The target was a YqzH family protein from Bacillaceae.

Target sequence: MIDKAFLQKKIKKIMTSYVQDPTVQISEEELNILIKNFHKKMEQNPNEDIHYLLHDVIYDYLTINYF

Starting nanobody, numbered sequentially along the chain: QVQLVESGGALVQPGGSLRLSCAASGFDVSTSLNRWYRQAPGKEREWVAGISGKGDRTSYEDSVEGRFTISRDDARNTVYLQMNSLKPEDTAVYYCTKLSLDKPRRGGTEYWGQGTQVTVSS

Modelled complex:
Amino acid sequence: MIDKAFLQKKIKKIMTSYVQDPTVQISEEELNILIKNFHKKMEQNPNEDIHYLLHDVIYDYLTINYF
Amino acid sequence: QVQLVESGGALVQPGGSLRLSCAASGFDVSTSLNRWYRQAPGKEREWVAGISGKGDRTSYEDSVEGRFTISRDDARNTVYLQMNSLKPEDTAVYYCTKLSLDKPRRGGTEYWGQGTQVTVSS
């Protein structure tokens, strides 16, 4: 099991590589959704690089909800 | 080719109002995060306001909240900044920008207009 605190820190770092804008403020609830989506994606892609899966989850979420 | 052209900047007295326009071409404003930035003489550019691609989220820098309103007309492909209760400290060149996410695992792509001068002075 990947530590939740580690994932939250990683997600926030990756998020800044896509956007640093006050219009895009990810709430704790949204952060939990991202973590949930990441775990689902990991289950569907057990051999995939965790870093790439996080990027895909974050990209999809941002494009749907903020762009 | 992506272009952003700002207009509407003027000299105005304190307490006055202005509406800035940002005419966009080469993309639909509804597919990107659109923002206004400003740069006062001798200072760094600062974020002023933003509107999401869906148009359902807006945000403002604390000093302009309640006075400025960002909005959009999708049919005209234009972003606006309504500025009310203007103060001398609002004097700056105002820039329209857009941010797009083009591909996964790449950072956002940012585009800037040329800027329009707003001067608030008695």

All structures were computer models, and every effect on binding was predicted from them rather than measured.

## Mutant 1

Changing binder Gly107 to Leu made the nanobody far inferior to the baseline, the starting design, in predicted binding. This CDR3 glycine had only grazed target Ser17 and Tyr18, and the mutant could not be placed reliably. Leucine may have disturbed the loop's shape, but such light contacts did not explain the loss.

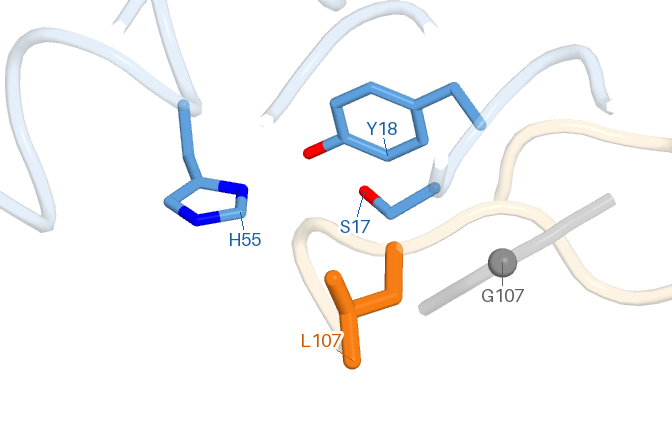
Binder Gly107 to Leu, with the old residue gray, the new one orange, and target Ser17, Tyr18 and His55 blue. Each close-up shows one of several predicted models, with close polar atoms joined by dashes; the text follows the consensus of the predictions, so the two can differ.

## Mutant 2

With Leu33 to Ile in CDR1, the binder ended up with worse predicted binding. Leucine had rested against target Asp21, Thr23 and Phe67, while isoleucine gave no dependable complex. Branching closer to the backbone may have fitted less well in these surroundings.

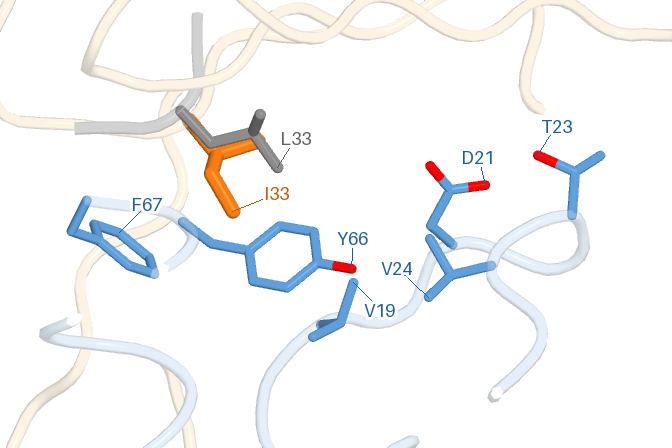
Binder Leu33 to Ile near target Asp21, Thr23 and Phe67.

## Mutant 3

When binder Leu99 went to Asn and Arg105 to His, computed binding dropped sharply. Leu99 had packed against target Val19 and Phe67. Arg105 had formed a salt bridge with target Asp56 and a backbone hydrogen bond to Tyr18, and lay against Tyr52 and His55. The new contacts were uncertain. Losing either the hydrophobic side chain or the positive charge could have hurt.

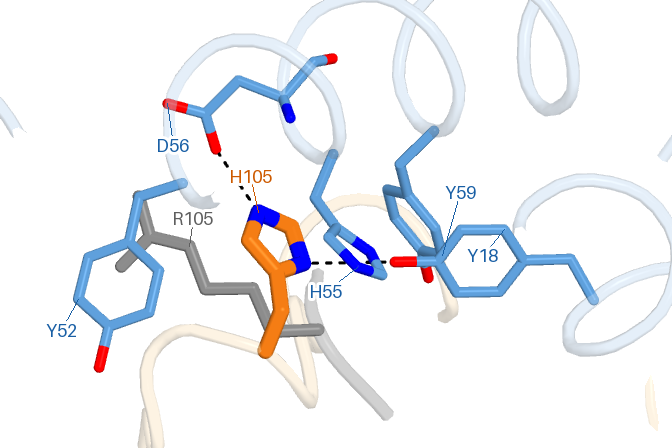
Binder Arg105 to His near target Tyr18, Tyr52, His55 and Asp56.

## Mutant 4

Thr31 to Lys in the binder's CDR1 made predicted binding weaker. Threonine had held no lasting contact with the target, and the mutant's placement was unreliable, so the contacts offered no explanation.

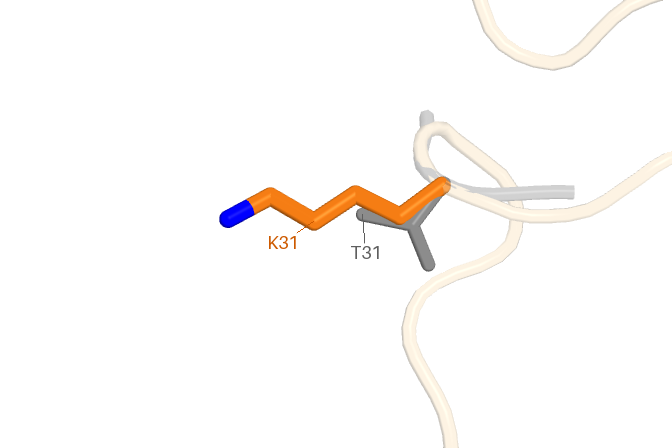
Binder Thr31 to Lys, with no target residue close enough to draw.

## Mutant 5

The edits evaluated were Asp102 to Phe and Lys103 to Thr, and the result was a much looser predicted binder than the baseline. Both CDR3 residues had brushed target Tyr59, and the lysine also Tyr18. No convincing complex emerged afterward. The charged pair may have supported the loop's shape.

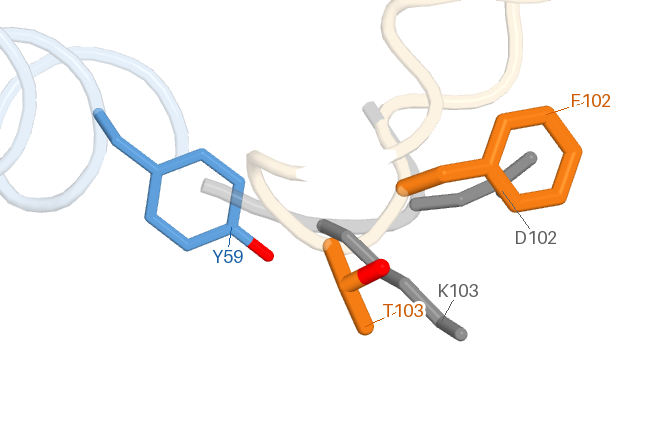
Binder Asp102 to Phe and Lys103 to Thr, overlaid on the earlier pose beside target Tyr59.

## Mutant 6

Relative to the baseline, a binder carrying Leu33 to Ile and Pro104 to Arg was expected to bind worse. Leu33 had contacted target Asp21, Thr23 and Phe67, and Pro104 had leaned on target Tyr59. Neither replacement could be positioned with confidence, leaving the cause open. The starting design remained the baseline.

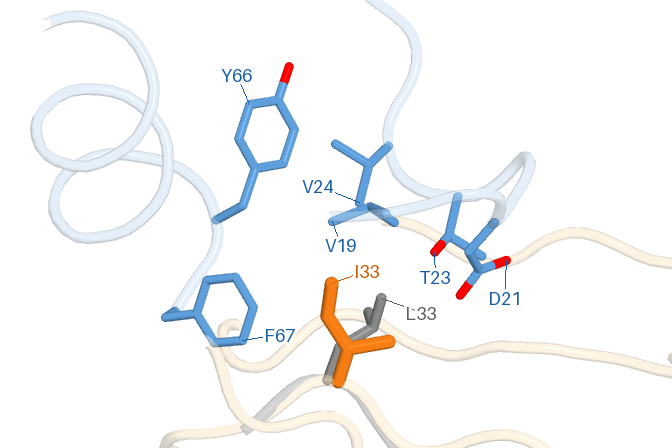
Binder Leu33 to Ile among target Val19, Asp21, Thr23 and Phe67.

## Mutant 7

Together, Thr31 to Lys, Leu33 to Ile, Ser52 to Ile and Pro104 to Arg made the binder superior to the baseline in predicted binding, and all were carried forward.

In CDR2, Ser52 had only skimmed target Thr23 and Tyr66, whereas Ile52 packed against Tyr66. Binder Ile33 kept target Thr23 and Phe67 but let go of Asp21. Binder Lys31 just reached target Phe67, and Arg104 gave up the proline's contact with target Tyr59. Elsewhere, binder Arg35 gained packing with target Thr23, as did binder Lys54 with target Asn65 and Tyr66. Binder Leu101 lost target Thr63, and binder Arg105 lost its bond to target Tyr18 and its packing with Tyr52.

The other edits had fared worse without Ile52, so a hydrophobic side chain against the tyrosine ring was a plausible source of the gain, although no mutant isolated it.

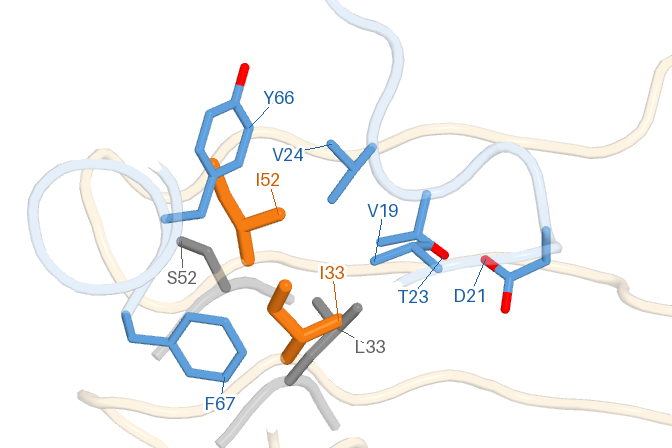
Binder Leu33 to Ile and Ser52 to Ile near target Thr23, Tyr66 and Phe67.

## Mutant 8

With Asn34 to Met, the binder ended up with worse computed binding than the new baseline. Neither residue touched the target steadily, yet the nanobody docked differently. An indirect effect on its contacting neighbours, binder Ile33 and Arg35, was possible.

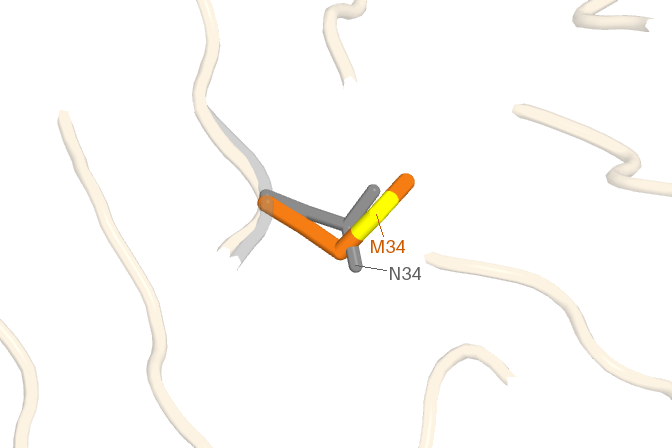
Binder Asn34 to Met, with the old binder overlaid on the new pose and no target residue near enough to draw.

## Mutant 9

When binder Arg106 went to Pro, predicted binding fell steeply. The arginine had lain against target Tyr52 and His55, with a backbone hydrogen bond to Ser17. The mutant had no trustworthy placement. Proline's short ring probably could not replace that packing and may have bent CDR3 away.

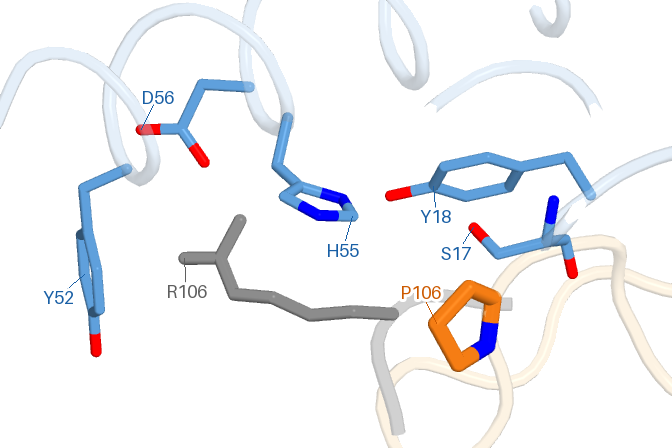
Binder Arg106 to Pro, overlaid on the earlier pose near target Ser17, Tyr52 and His55.

## Mutant 10

Binder Ile33 to Trp with Arg35 to Tyr made modelled binding much weaker. Ile33 had fitted against target Thr23 and Phe67, while Arg35 had touched target Thr23 and formed a salt bridge with Asp21. No reliable complex was found. Crowding by the rings, loss of the charge pair, or both could have been responsible.

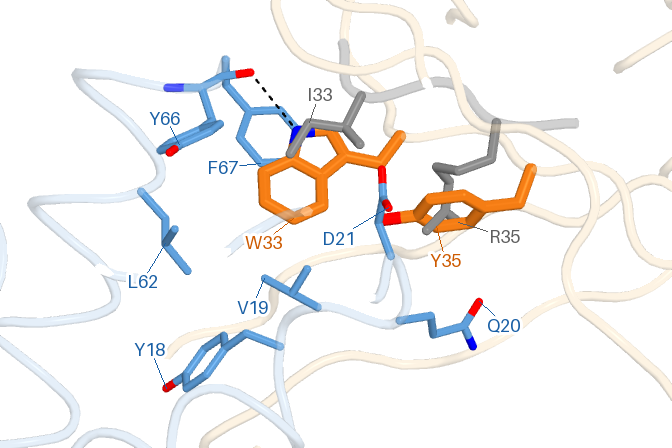
Binder Ile33 to Trp and Arg35 to Tyr near target Val19, Asp21 and Phe67.

## Mutant 11

The edits evaluated were Arg35 to Lys, Leu99 to Tyr, Lys103 to Phe and Gly107 to Ala, giving a far looser predicted binder. The original residues had, respectively, paired with target Asp21, packed against Val19, rested on Tyr59, and grazed Ser17 and Tyr18. Their replacements could not be located reliably. Lysine kept the charge but lacked arginine's reach, and tyrosine may have crowded target Val19, but no single edit could be blamed.

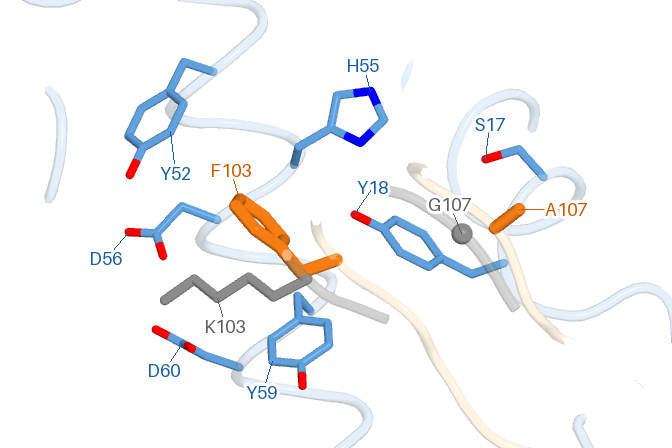
Binder Lys103 to Phe and Gly107 to Ala near target Ser17, Tyr18 and Tyr59.

## Mutant 12

Relative to the baseline, the binder with Asp56 to Gly was predicted to bind better, and the edit was kept. This CDR2 position had no steady target contact before or after, and binder Arg57 lost its packing against target Tyr66. The contacts did not explain the gain. Glycine may have eased the loop's turn, or removing a negative charge may have helped.

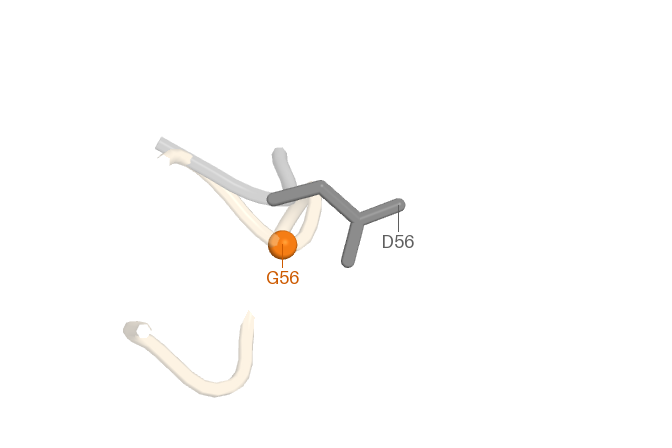
Binder Asp56 to Gly, with no target residue within drawing range.

## Mutant 13

Gly53 to Ile left the binder far inferior to the baseline in computed binding. The glycine's backbone had hydrogen-bonded to the backbone of target Tyr66, and the mutant found no clear docking position. A branched side chain probably obstructed that close approach.

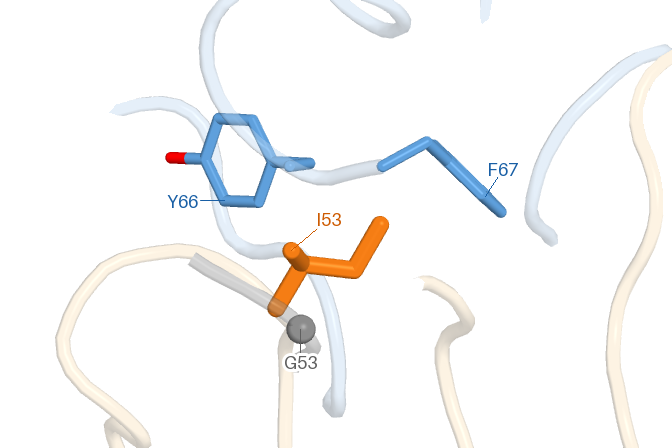
Binder Gly53 to Ile beside target Tyr66 and Phe67.

## Mutant 14

With Asn34 to Met and Gly107 to Arg, the binder ended up with better predicted binding and became the baseline. Met34 made no steady contact, and Arg107 only brushed target Ser17 and Tyr18, as glycine had, leaving the gain unexplained. Met34 alone had hurt on an earlier baseline, which pointed toward Arg107 or the combination. Despite the leucine result, position 107 could evidently hold a large side chain.

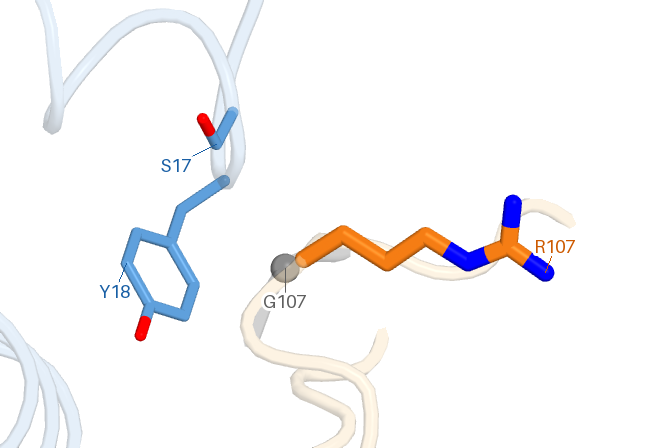
Binder Gly107 to Arg beside target Ser17 and Tyr18.

## Mutant 15

When binder Gly53 went to Ala, Lys54 to Arg, Ser59 to Ala and Leu101 to Tyr, predicted binding went far down. The nanobody also shifted. Its residue 53 bonded to the backbone of target Leu62 instead of Tyr66, and residue 54 left target Ile64 and Asn65 for Tyr61 and Leu62. Binder residue 59 grazed target Val19 and Asp21 instead of Pro22 and Thr23. Leu101 had nestled among target Tyr18, Tyr59, Leu62 and Phe67, whereas Tyr101 met His55 and Tyr59. Added bulk at 53 or 101 may have forced the move.

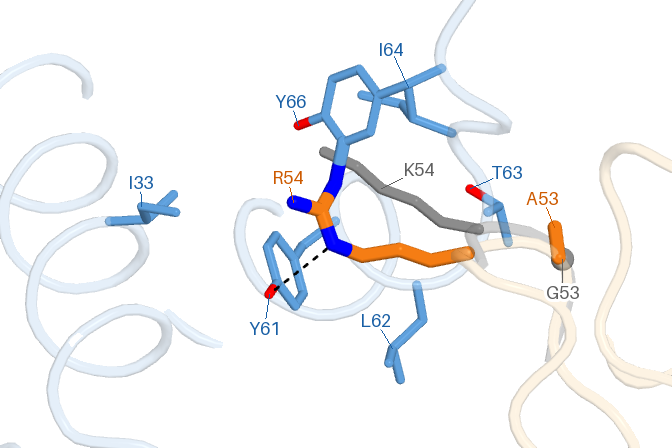
Binder Gly53 to Ala and Lys54 to Arg, with the old binder overlaid on the new pose near target Tyr61, Leu62, Ile64 and Tyr66.

## Mutant 16

Binder Arg57 to Leu with Leu101 to Asp made computed binding much weaker. In an altered pose, Leu57 packed against target Val19 and Tyr66, replacing the arginine's hydrogen bond to Tyr66. Asp101 kept target Tyr59 but lost Tyr18, Leu62 and Phe67. A carboxylate probably suited that hydrophobic patch poorly, though the lost hydrogen bond could also have mattered.

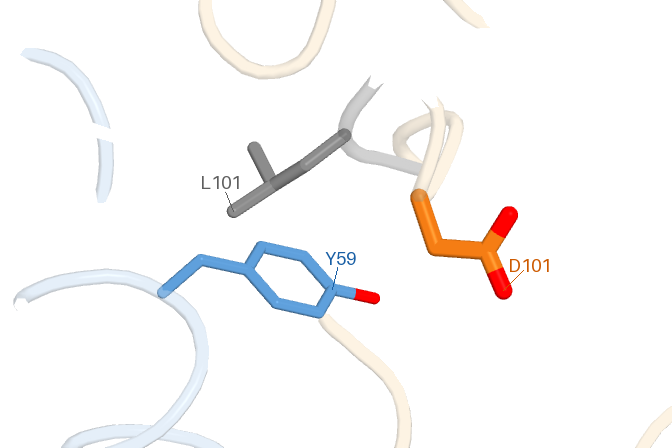
Binder Leu101 to Asp, with the old binder overlaid on the new pose beside target Tyr59.

## Best design

Mutant 14 was the best design, with far better predicted binding than the start and a confidently modelled interface. It carried Thr31 to Lys, Leu33 to Ile, Asn34 to Met, Ser52 to Ile, Asp56 to Gly, Pro104 to Arg and Gly107 to Arg.

Final sequence: QVQLVESGGALVQPGGSLRLSCAASGFDVSKSIMRWYRQAPGKEREWVAGIIGKGGRTSYEDSVEGRFTISRDDARNTVYLQMNSLKPEDTAVYYCTKLSLDKRRRRGTEYWGQGTQVTVSS

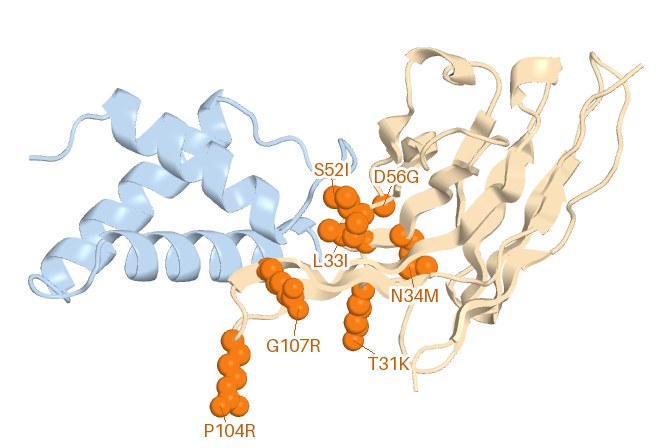
The final complex, with the target pale blue, the binder pale orange and side chains that differ from the start as orange spheres.

## What the predictions favored

The predictions favored medium-sized aliphatic side chains against the target's aromatic and hydrophobic surface. Binder Leu101 sat among target Tyr18, Tyr59, Leu62 and Phe67, while binder Ile33, Ile52 and Leu99 met target Phe67, Tyr66 and Val19, respectively. Long side chains extended the packing, with binder Lys103 on target Tyr59 and binder Arg106 on target Tyr52 and His55.

Polar anchors completed the modelled interface. Target Asp21 took a salt bridge from binder Arg35 and hydrogen bonds from framework Tyr37 and Trp47. Binder Gly53, Lys54 and Gly108 bonded to the target backbone at Tyr66, Ile64 and Ser17, respectively, and binder Arg57 hydrogen-bonded to target Tyr66.

On single-edit evidence, the predictions disfavored bulk at binder position 53, proline at 106 and leucine at 107. Aromatics at 33, 35, 99 or 101 and aspartate at 101 also looked worth avoiding, though they were tested only alongside other edits. Ile33, Lys31 and Met34 each fared worse alone yet belonged to favored combinations, so such edits were best judged in context, with the hydrophobic contacts and polar anchors preserved.